Target, a CPXCG motif-containing cysteine-rich protein from Halomonadaceae: MHEEMLNSLAVHCPYCSTAFDLLVDASQGSHQTWEDCPRCCAPIQVRVEVAADDGESVEVTLGRDDEVV

Starting design, an 89-residue minibinder: SNHPAGFSPAAIRLYMRHKDEILLINYRVAARLAAEHGLSRDEERALYRRVRDEVHRLIAEGRFSIERMEEQAERLTRRLAAIVLAARQ

This is the structural model for those sequences.
């Protein structure tokens, strides 16, 4: 496991719109996880998609706790 | 950032491996205390930040037990309840 290779992505909180850097572990492949907003502390759902065709592209979708992501 | 900037590499690995469980504990503790003391949404938010900071401190100090997460959550709830009650006095 190469734990030191984390992706950092600029995102916005779906509740308060504050910008923050999100750490994701792309070595897990596509998955879903939780984060808390650094400003408003609300729970954020995060869907991580790792592109299968190049294996290096990482995209995220953020949602509120009551949304389907 | 969603983790303390001062985490050691070992603390970062522990945190990232168990992040969902750790966040669940944080929210569960804060929600339980907020319900027990009738806290407003703003007060619950402030309490959550305090819960998170305490858990981050324990992780940084090597005192947070992944193996005993449920026991840890109960102990954390009881410790923070005493602090909430003292502040209302």
């Amino acid at each position: 496991m190469h734990e030191e290779m984390l992706n950092s992505l600029a995102v916005h909180c779906p509740y308060c719109s504050t910008a923050f850097d999100l750490l994701v572990d792309a070595s897990q492949g596509s998955h879903q996880t939780w984060e808390d907003c650094p400003r408003c502390c609300a729970p954020i759902q995060v869907r991580v998609e790792v592109a299968a065709d190049d294996g290096e592209s990482v995209e995220v979708t953020l949602g509120r706790d009551d949304e389907v992501v | 950032s969603n983790h303390p900037a001062g985490f050691s590499p070992a603390a970062i690995r522990l945190y990232m491996r168990h992040k969902d469980e750790i966040l669940l504990i944080n929210y569960r503790v804060a929600a339980r205390l907020a319900a027990e003391h009738g806290l407003s949404r703003d007060e619950e938010r402030a309490l959550y930040r305090r819960v998170r900071d305490e858990v981050h401190r324990l992780i940084a100090e090597g005192r947070f037990s992944i193996e005993r997460m449920e026991e840890q959550a109960e102990r954390l709830t009881r410790r923070l309840a005493a602090i909430v009650l003292a502040a209302r006095q």

The site centres on the target's strand residues T33, W34, E35 and D36, the loop from P38 to C40, and C41 and P43 beyond it, with L6 and L23 offering further nonpolar surface. The binder meets it mainly with two helices. Every structure and binding effect described here is computed rather than measured.

Does the binder mutant with N2L and K19D bind more tightly than the start? No; predicted binding is far weaker. N2, in the opening loop, hydrogen-bonds to target E35, and K19, on helix 1, forms a salt bridge with it. The mutant has no reliable placement. Facing E35 with an acid probably hurts, though the changes are not separated.

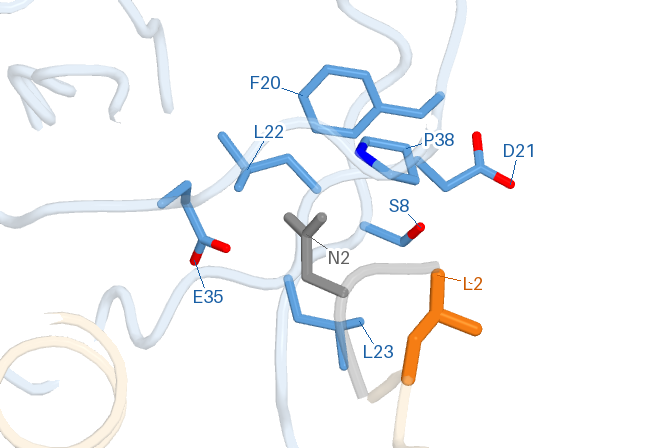
N2L near target D21, L23 and E35, overlaid on the earlier pose, with the old side chain gray, the new one orange and target residues blue. Dashes in these pictures mark polar contacts in a single prediction; the text follows the consensus of the predictions, so the two can differ.

Keep or cut M16R with Y48F? Cut; modelled binding worsens sharply. M16 on helix 1 rests against target L23, while Y48 on helix 2 hydrogen-bonds to target D36 and touches C41. One change charges a nonpolar contact and the other removes a hydroxyl. With no dependable complex, either could be responsible.

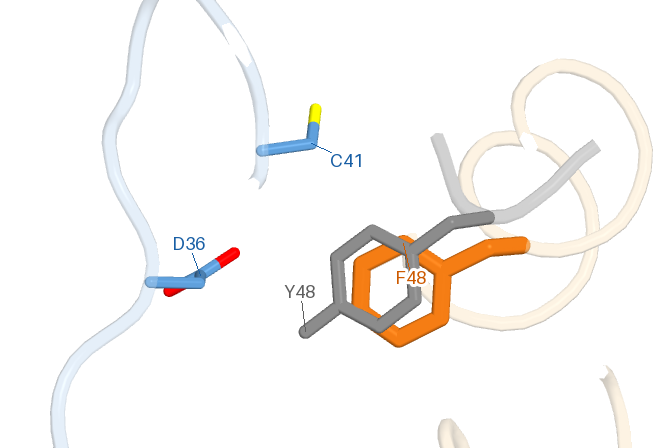
Y48F, overlaid on the earlier pose, beside target D36 and C41.

Does Y27W bind better or worse than the start? Better, by prediction, and it becomes the running best. On helix 1, tyrosine touches target P43, whereas tryptophan reaches W34 too. The larger ring plausibly bridges these two nonpolar surfaces.

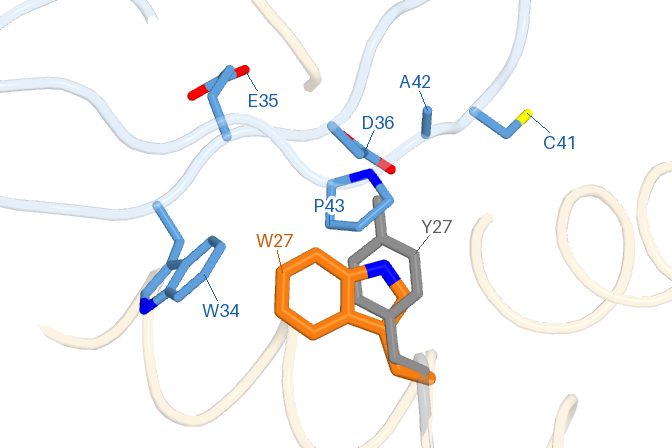
Y27W with target W34, D36 and P43.

Do I12L and I66V together tighten binding? Yes, computed binding improves, and both carry forward. On helix 1, I12 only grazes target L6 and L23, while leucine settles against L6. Loop position 66 makes no lasting target contact either way. Leucine's shape may fit better, but neither change is tested alone.

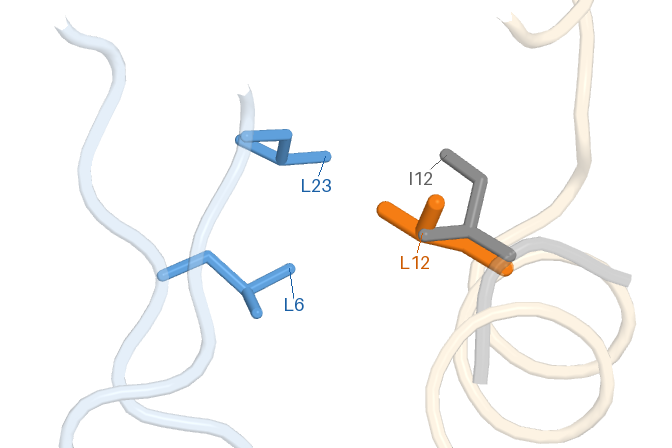
I12L with target L6 and L23.

What is the call on D20I? Cut; expected binding falls steeply. D20 on helix 1 hydrogen-bonds to target T33 and the backbone of W34. Isoleucine's side chain can make neither bond, which probably explains why the mutant finds no settled position.

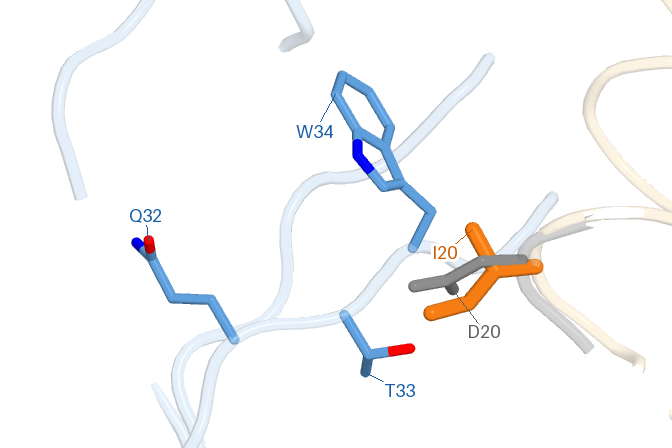
D20I with target Q32, T33 and W34.

If I order R45I with R52I, should I expect better or worse binding? Much worse, with no trustworthy bound structure predicted. On helix 2, R45 lies against target C40 and C41, and R52 now only brushes target D36, C37 and P38. Losing two long, positive side chains beside an acidic target may be the cost; their shares are unknown.

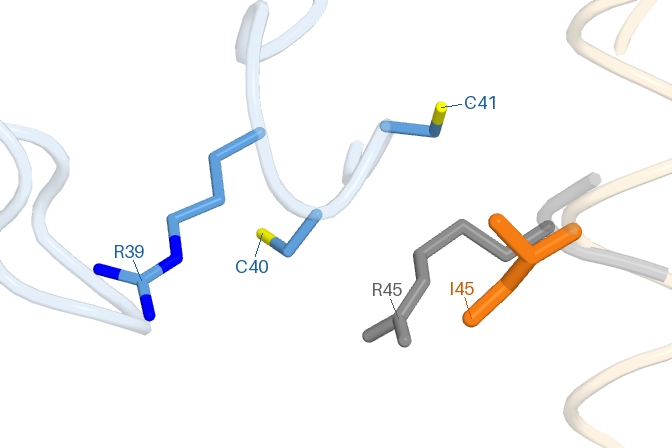
R45I with target R39, C40 and C41.

Does L12Y bind more tightly than the running best? No; modelled binding is far weaker. Tyrosine scarcely reaches target L6, where leucine sits snugly. Binder S1, N2 and R13 lose contacts, although W27 gains a hydrogen bond to the backbone of target C41. The bulky ring may displace that end of the binder.

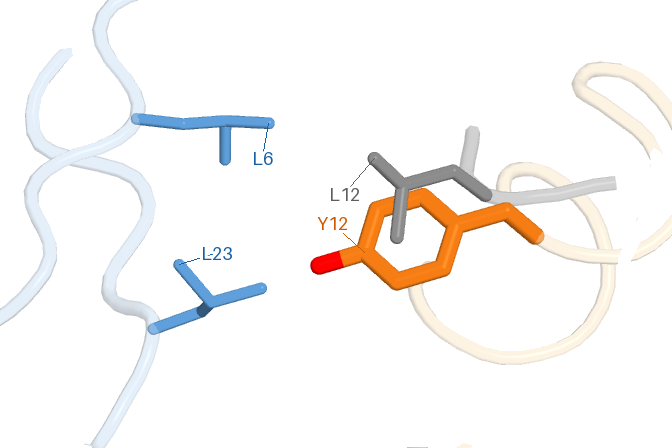
L12Y with target L6 and L23.

Keep or cut L23M in the binder? Cut; predicted binding is much poorer. Methionine on helix 1 touches target W34, E35 and D36 just as leucine does, so its own contacts do not explain the drop. Lost contacts at binder N2 and D20 suggest a shifted fit.

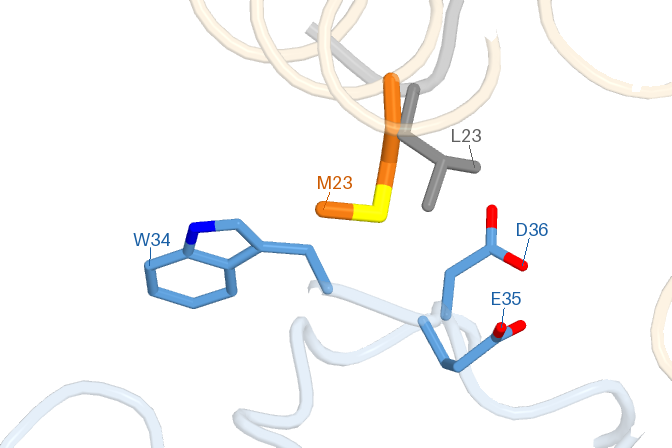
L23M with target W34, E35 and D36.

Is K19S better or worse than the running best? Far worse in computed binding, and its placement is uncertain. Lysine hydrogen-bonds to target T33 and the W34 backbone while pairing with E35. Serine is uncharged and probably too short to take over.

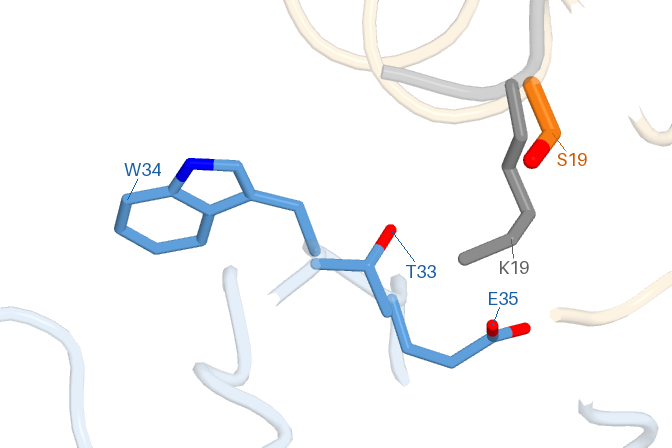
K19S, overlaid on the earlier pose, beside target T33, W34 and E35.

Does L12F hold the target more tightly? No; predicted binding is weaker, though less so than with tyrosine. Phenylalanine retains the contact with target L6, but binder S1, R13 and M16 lose their contacts with target D21, E4 and L23. Both aromatic mutants suggest limited room here.

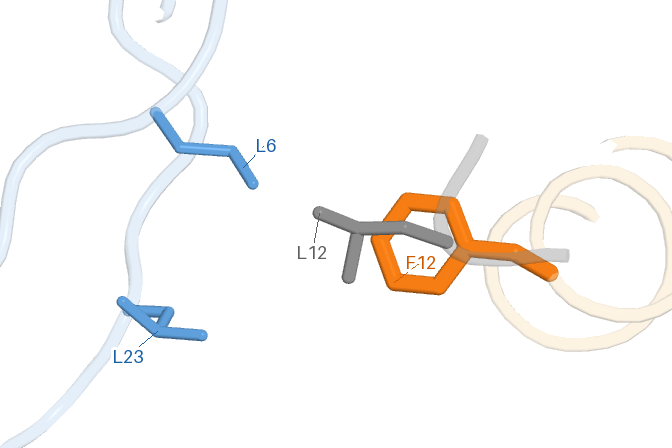
L12F with target L6 and L23.

What is the verdict on W27V? Cut; modelled binding deteriorates greatly. Tryptophan spans target W34, D36 and P43, and the valine mutant yields no convincing complex. A small branched side chain presumably cannot cover so broad a patch.

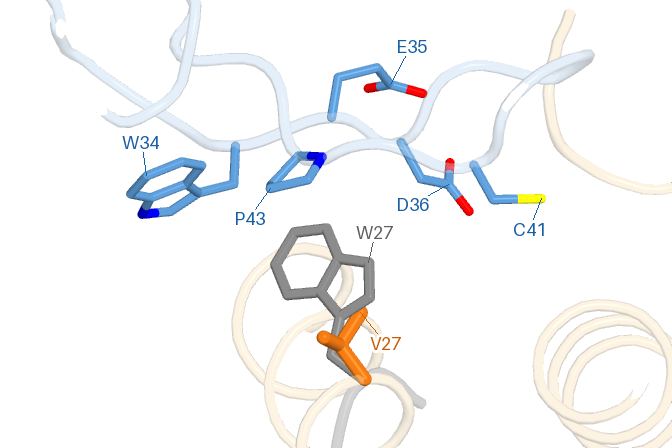
W27V, overlaid on the earlier pose, beside target W34, D36 and P43.

Would a binder with L23R do better or worse? Far worse, by prediction, with no clear binding arrangement. Leucine lies along target W34, E35 and D36. Arginine might seem suited to those acids, but this result and the methionine one suggest that leucine's compact nonpolar shape matters more.

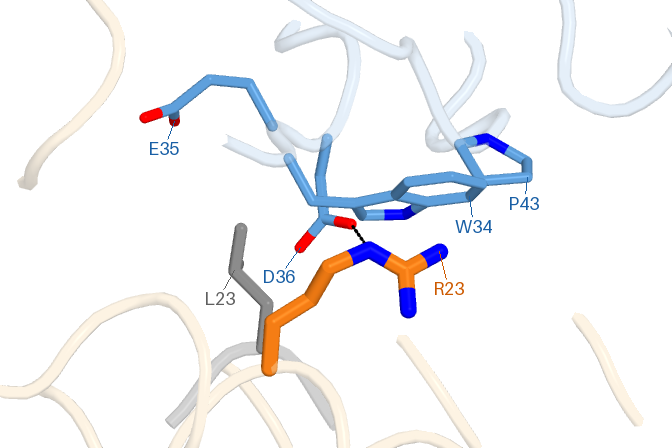
L23R with target W34, E35, D36 and P43.

Does R45D strengthen binding? No; computed binding weakens. Arginine leans on target C40 and C41, which aspartate hardly reaches. Binder R49 gains a hydrogen bond to the target's P38 backbone, while binder N2 loses one to target E35. Shorter reach and reversed charge may both contribute.

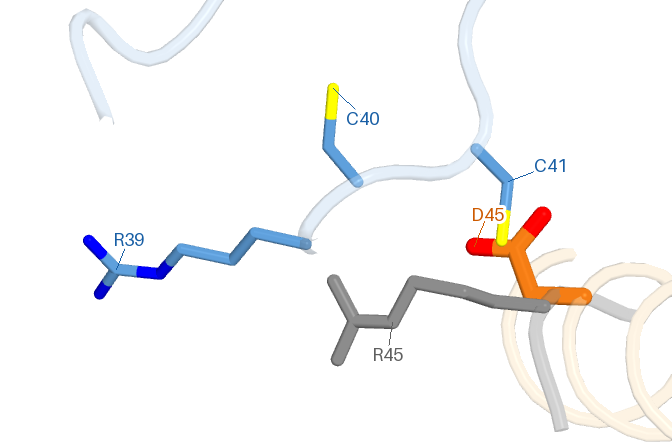
R45D with target R39, C40 and C41.

Keep or cut R52E? Cut; expected binding worsens. Arginine's contacts here are faint, but glutamate brings a negative charge close to target D36, and repulsion is the likely penalty. Hydrogen bonds from binder S1 and N2 also rearrange.

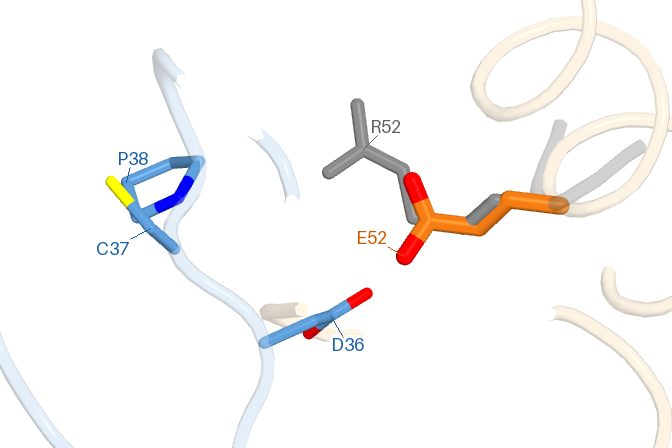
R52E with target D36, C37 and P38.

Is H3Y with D20Q a better or worse mutant to order? Much worse in predicted binding. In the opening loop, tyrosine firms up histidine's glancing contact with target L23, and glutamine preserves aspartate's bonds to target T33 and W34. These contacts do not explain the loss, though binder K19 gives up its bond to target T33, and binder S1 its bond to target D21.

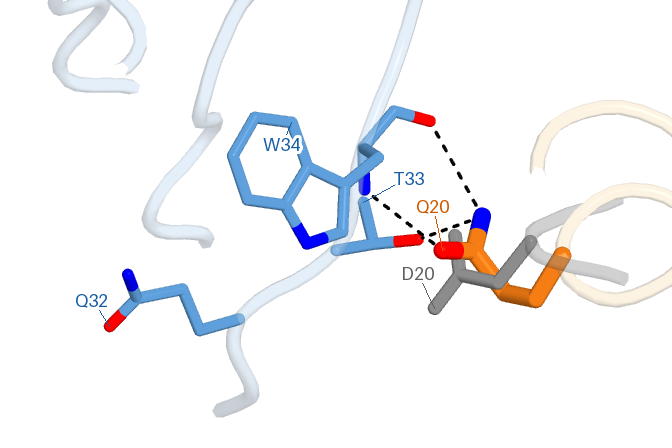
D20Q with target Q32, T33 and W34.

Does Y48R bind more tightly than the running best? Yes, it is predicted to, and it carries forward. Arginine drops tyrosine's hydrogen bond to target D36 and merely skims C41, so the benefit may be indirect. Binder K19, L24 and R52 gain packing against target E35, W34 and P38 respectively, while some other contacts lapse. Extra positive charge may also suit this acidic site.

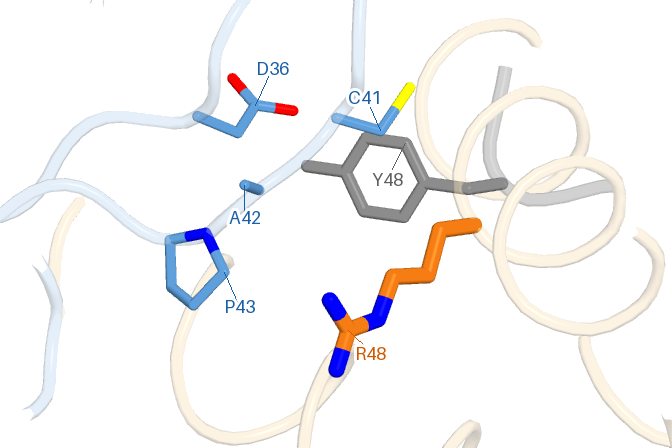
Y48R with target D36, C41 and P43.

What is the call on R13W with W27L? Cut; modelled binding drops heavily. On helix 1, position 13 loses its contact with target M1. Leucine at 27 retains target P43 but lets go of W34, E35 and D36, and binder R52 loses its salt bridge to target D36. Reduced coverage would fit the valine result, but either change may contribute.

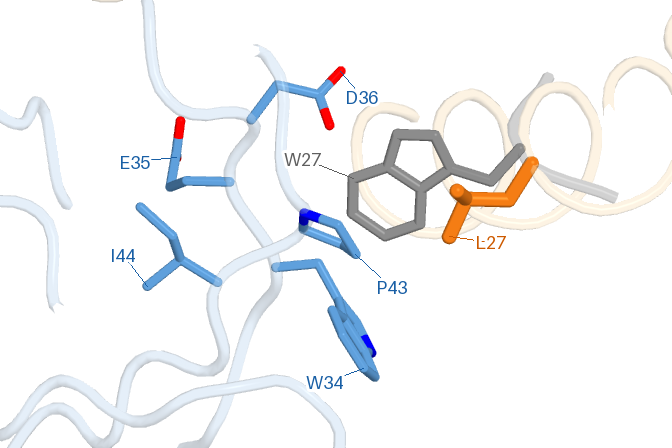
W27L with target W34, E35, D36 and P43.

Does D20H with W27D bind better or worse than the running best? Far worse, as computed. Each new side chain touches only target W34, so position 20 loses its hydrogen bonds and position 27 most of its coverage. Binder K19 also stops bonding to target T33 and W34. The damage cannot be assigned to one change.

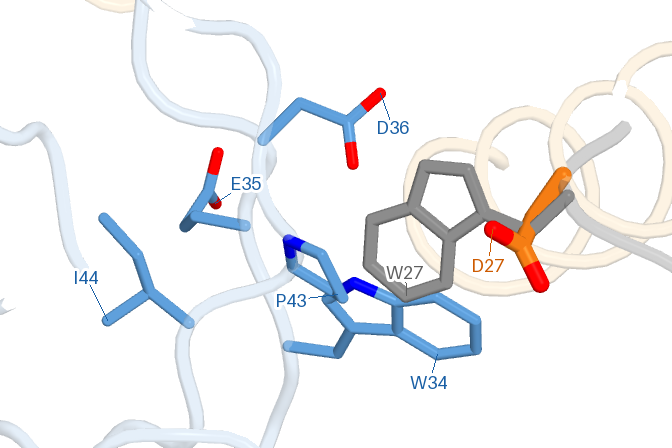
W27D with target W34, E35, D36 and P43.

The best design overall carries I12L, Y27W, Y48R and I66V, and is predicted to bind far better than the start: SNHPAGFSPAALRLYMRHKDEILLINWRVAARLAAEHGLSRDEERALRRRVRDEVHRLIAEGRFSVERMEEQAERLTRRLAAIVLAARQ

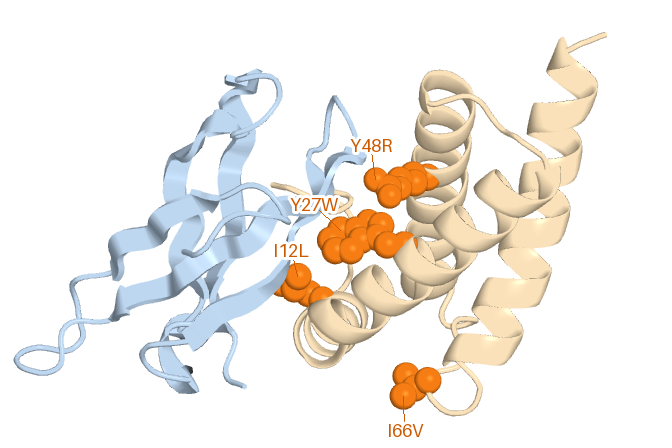
The whole final complex, with the target pale blue, the binder pale orange and the side chains that differ from the start as orange spheres.

What does this target want from a binder? On helix 1, the predictions favor lysine at 19 and aspartate at 20 to hydrogen-bond with target T33 and the W34 backbone, the lysine also pairing with E35. They favor closely fitted nonpolar side chains alongside: leucine at 23 on the same strand, broad tryptophan at 27 across target W34 and P43, and leucine at 12 against target L6. On helix 2 they favor arginines at 45, 48 and 52, near target D36 and the cysteine-bearing loop. Binder R49 also holds that loop, but is never varied.

They disfavor acids at binder positions 45 and 52, aromatic rings at 12, methionine or arginine at 23, a small side chain at 27, and removing the polar anchors at 19 and 20. Even a change that preserves its own contacts can weaken predicted binding, so the whole interface needs checking.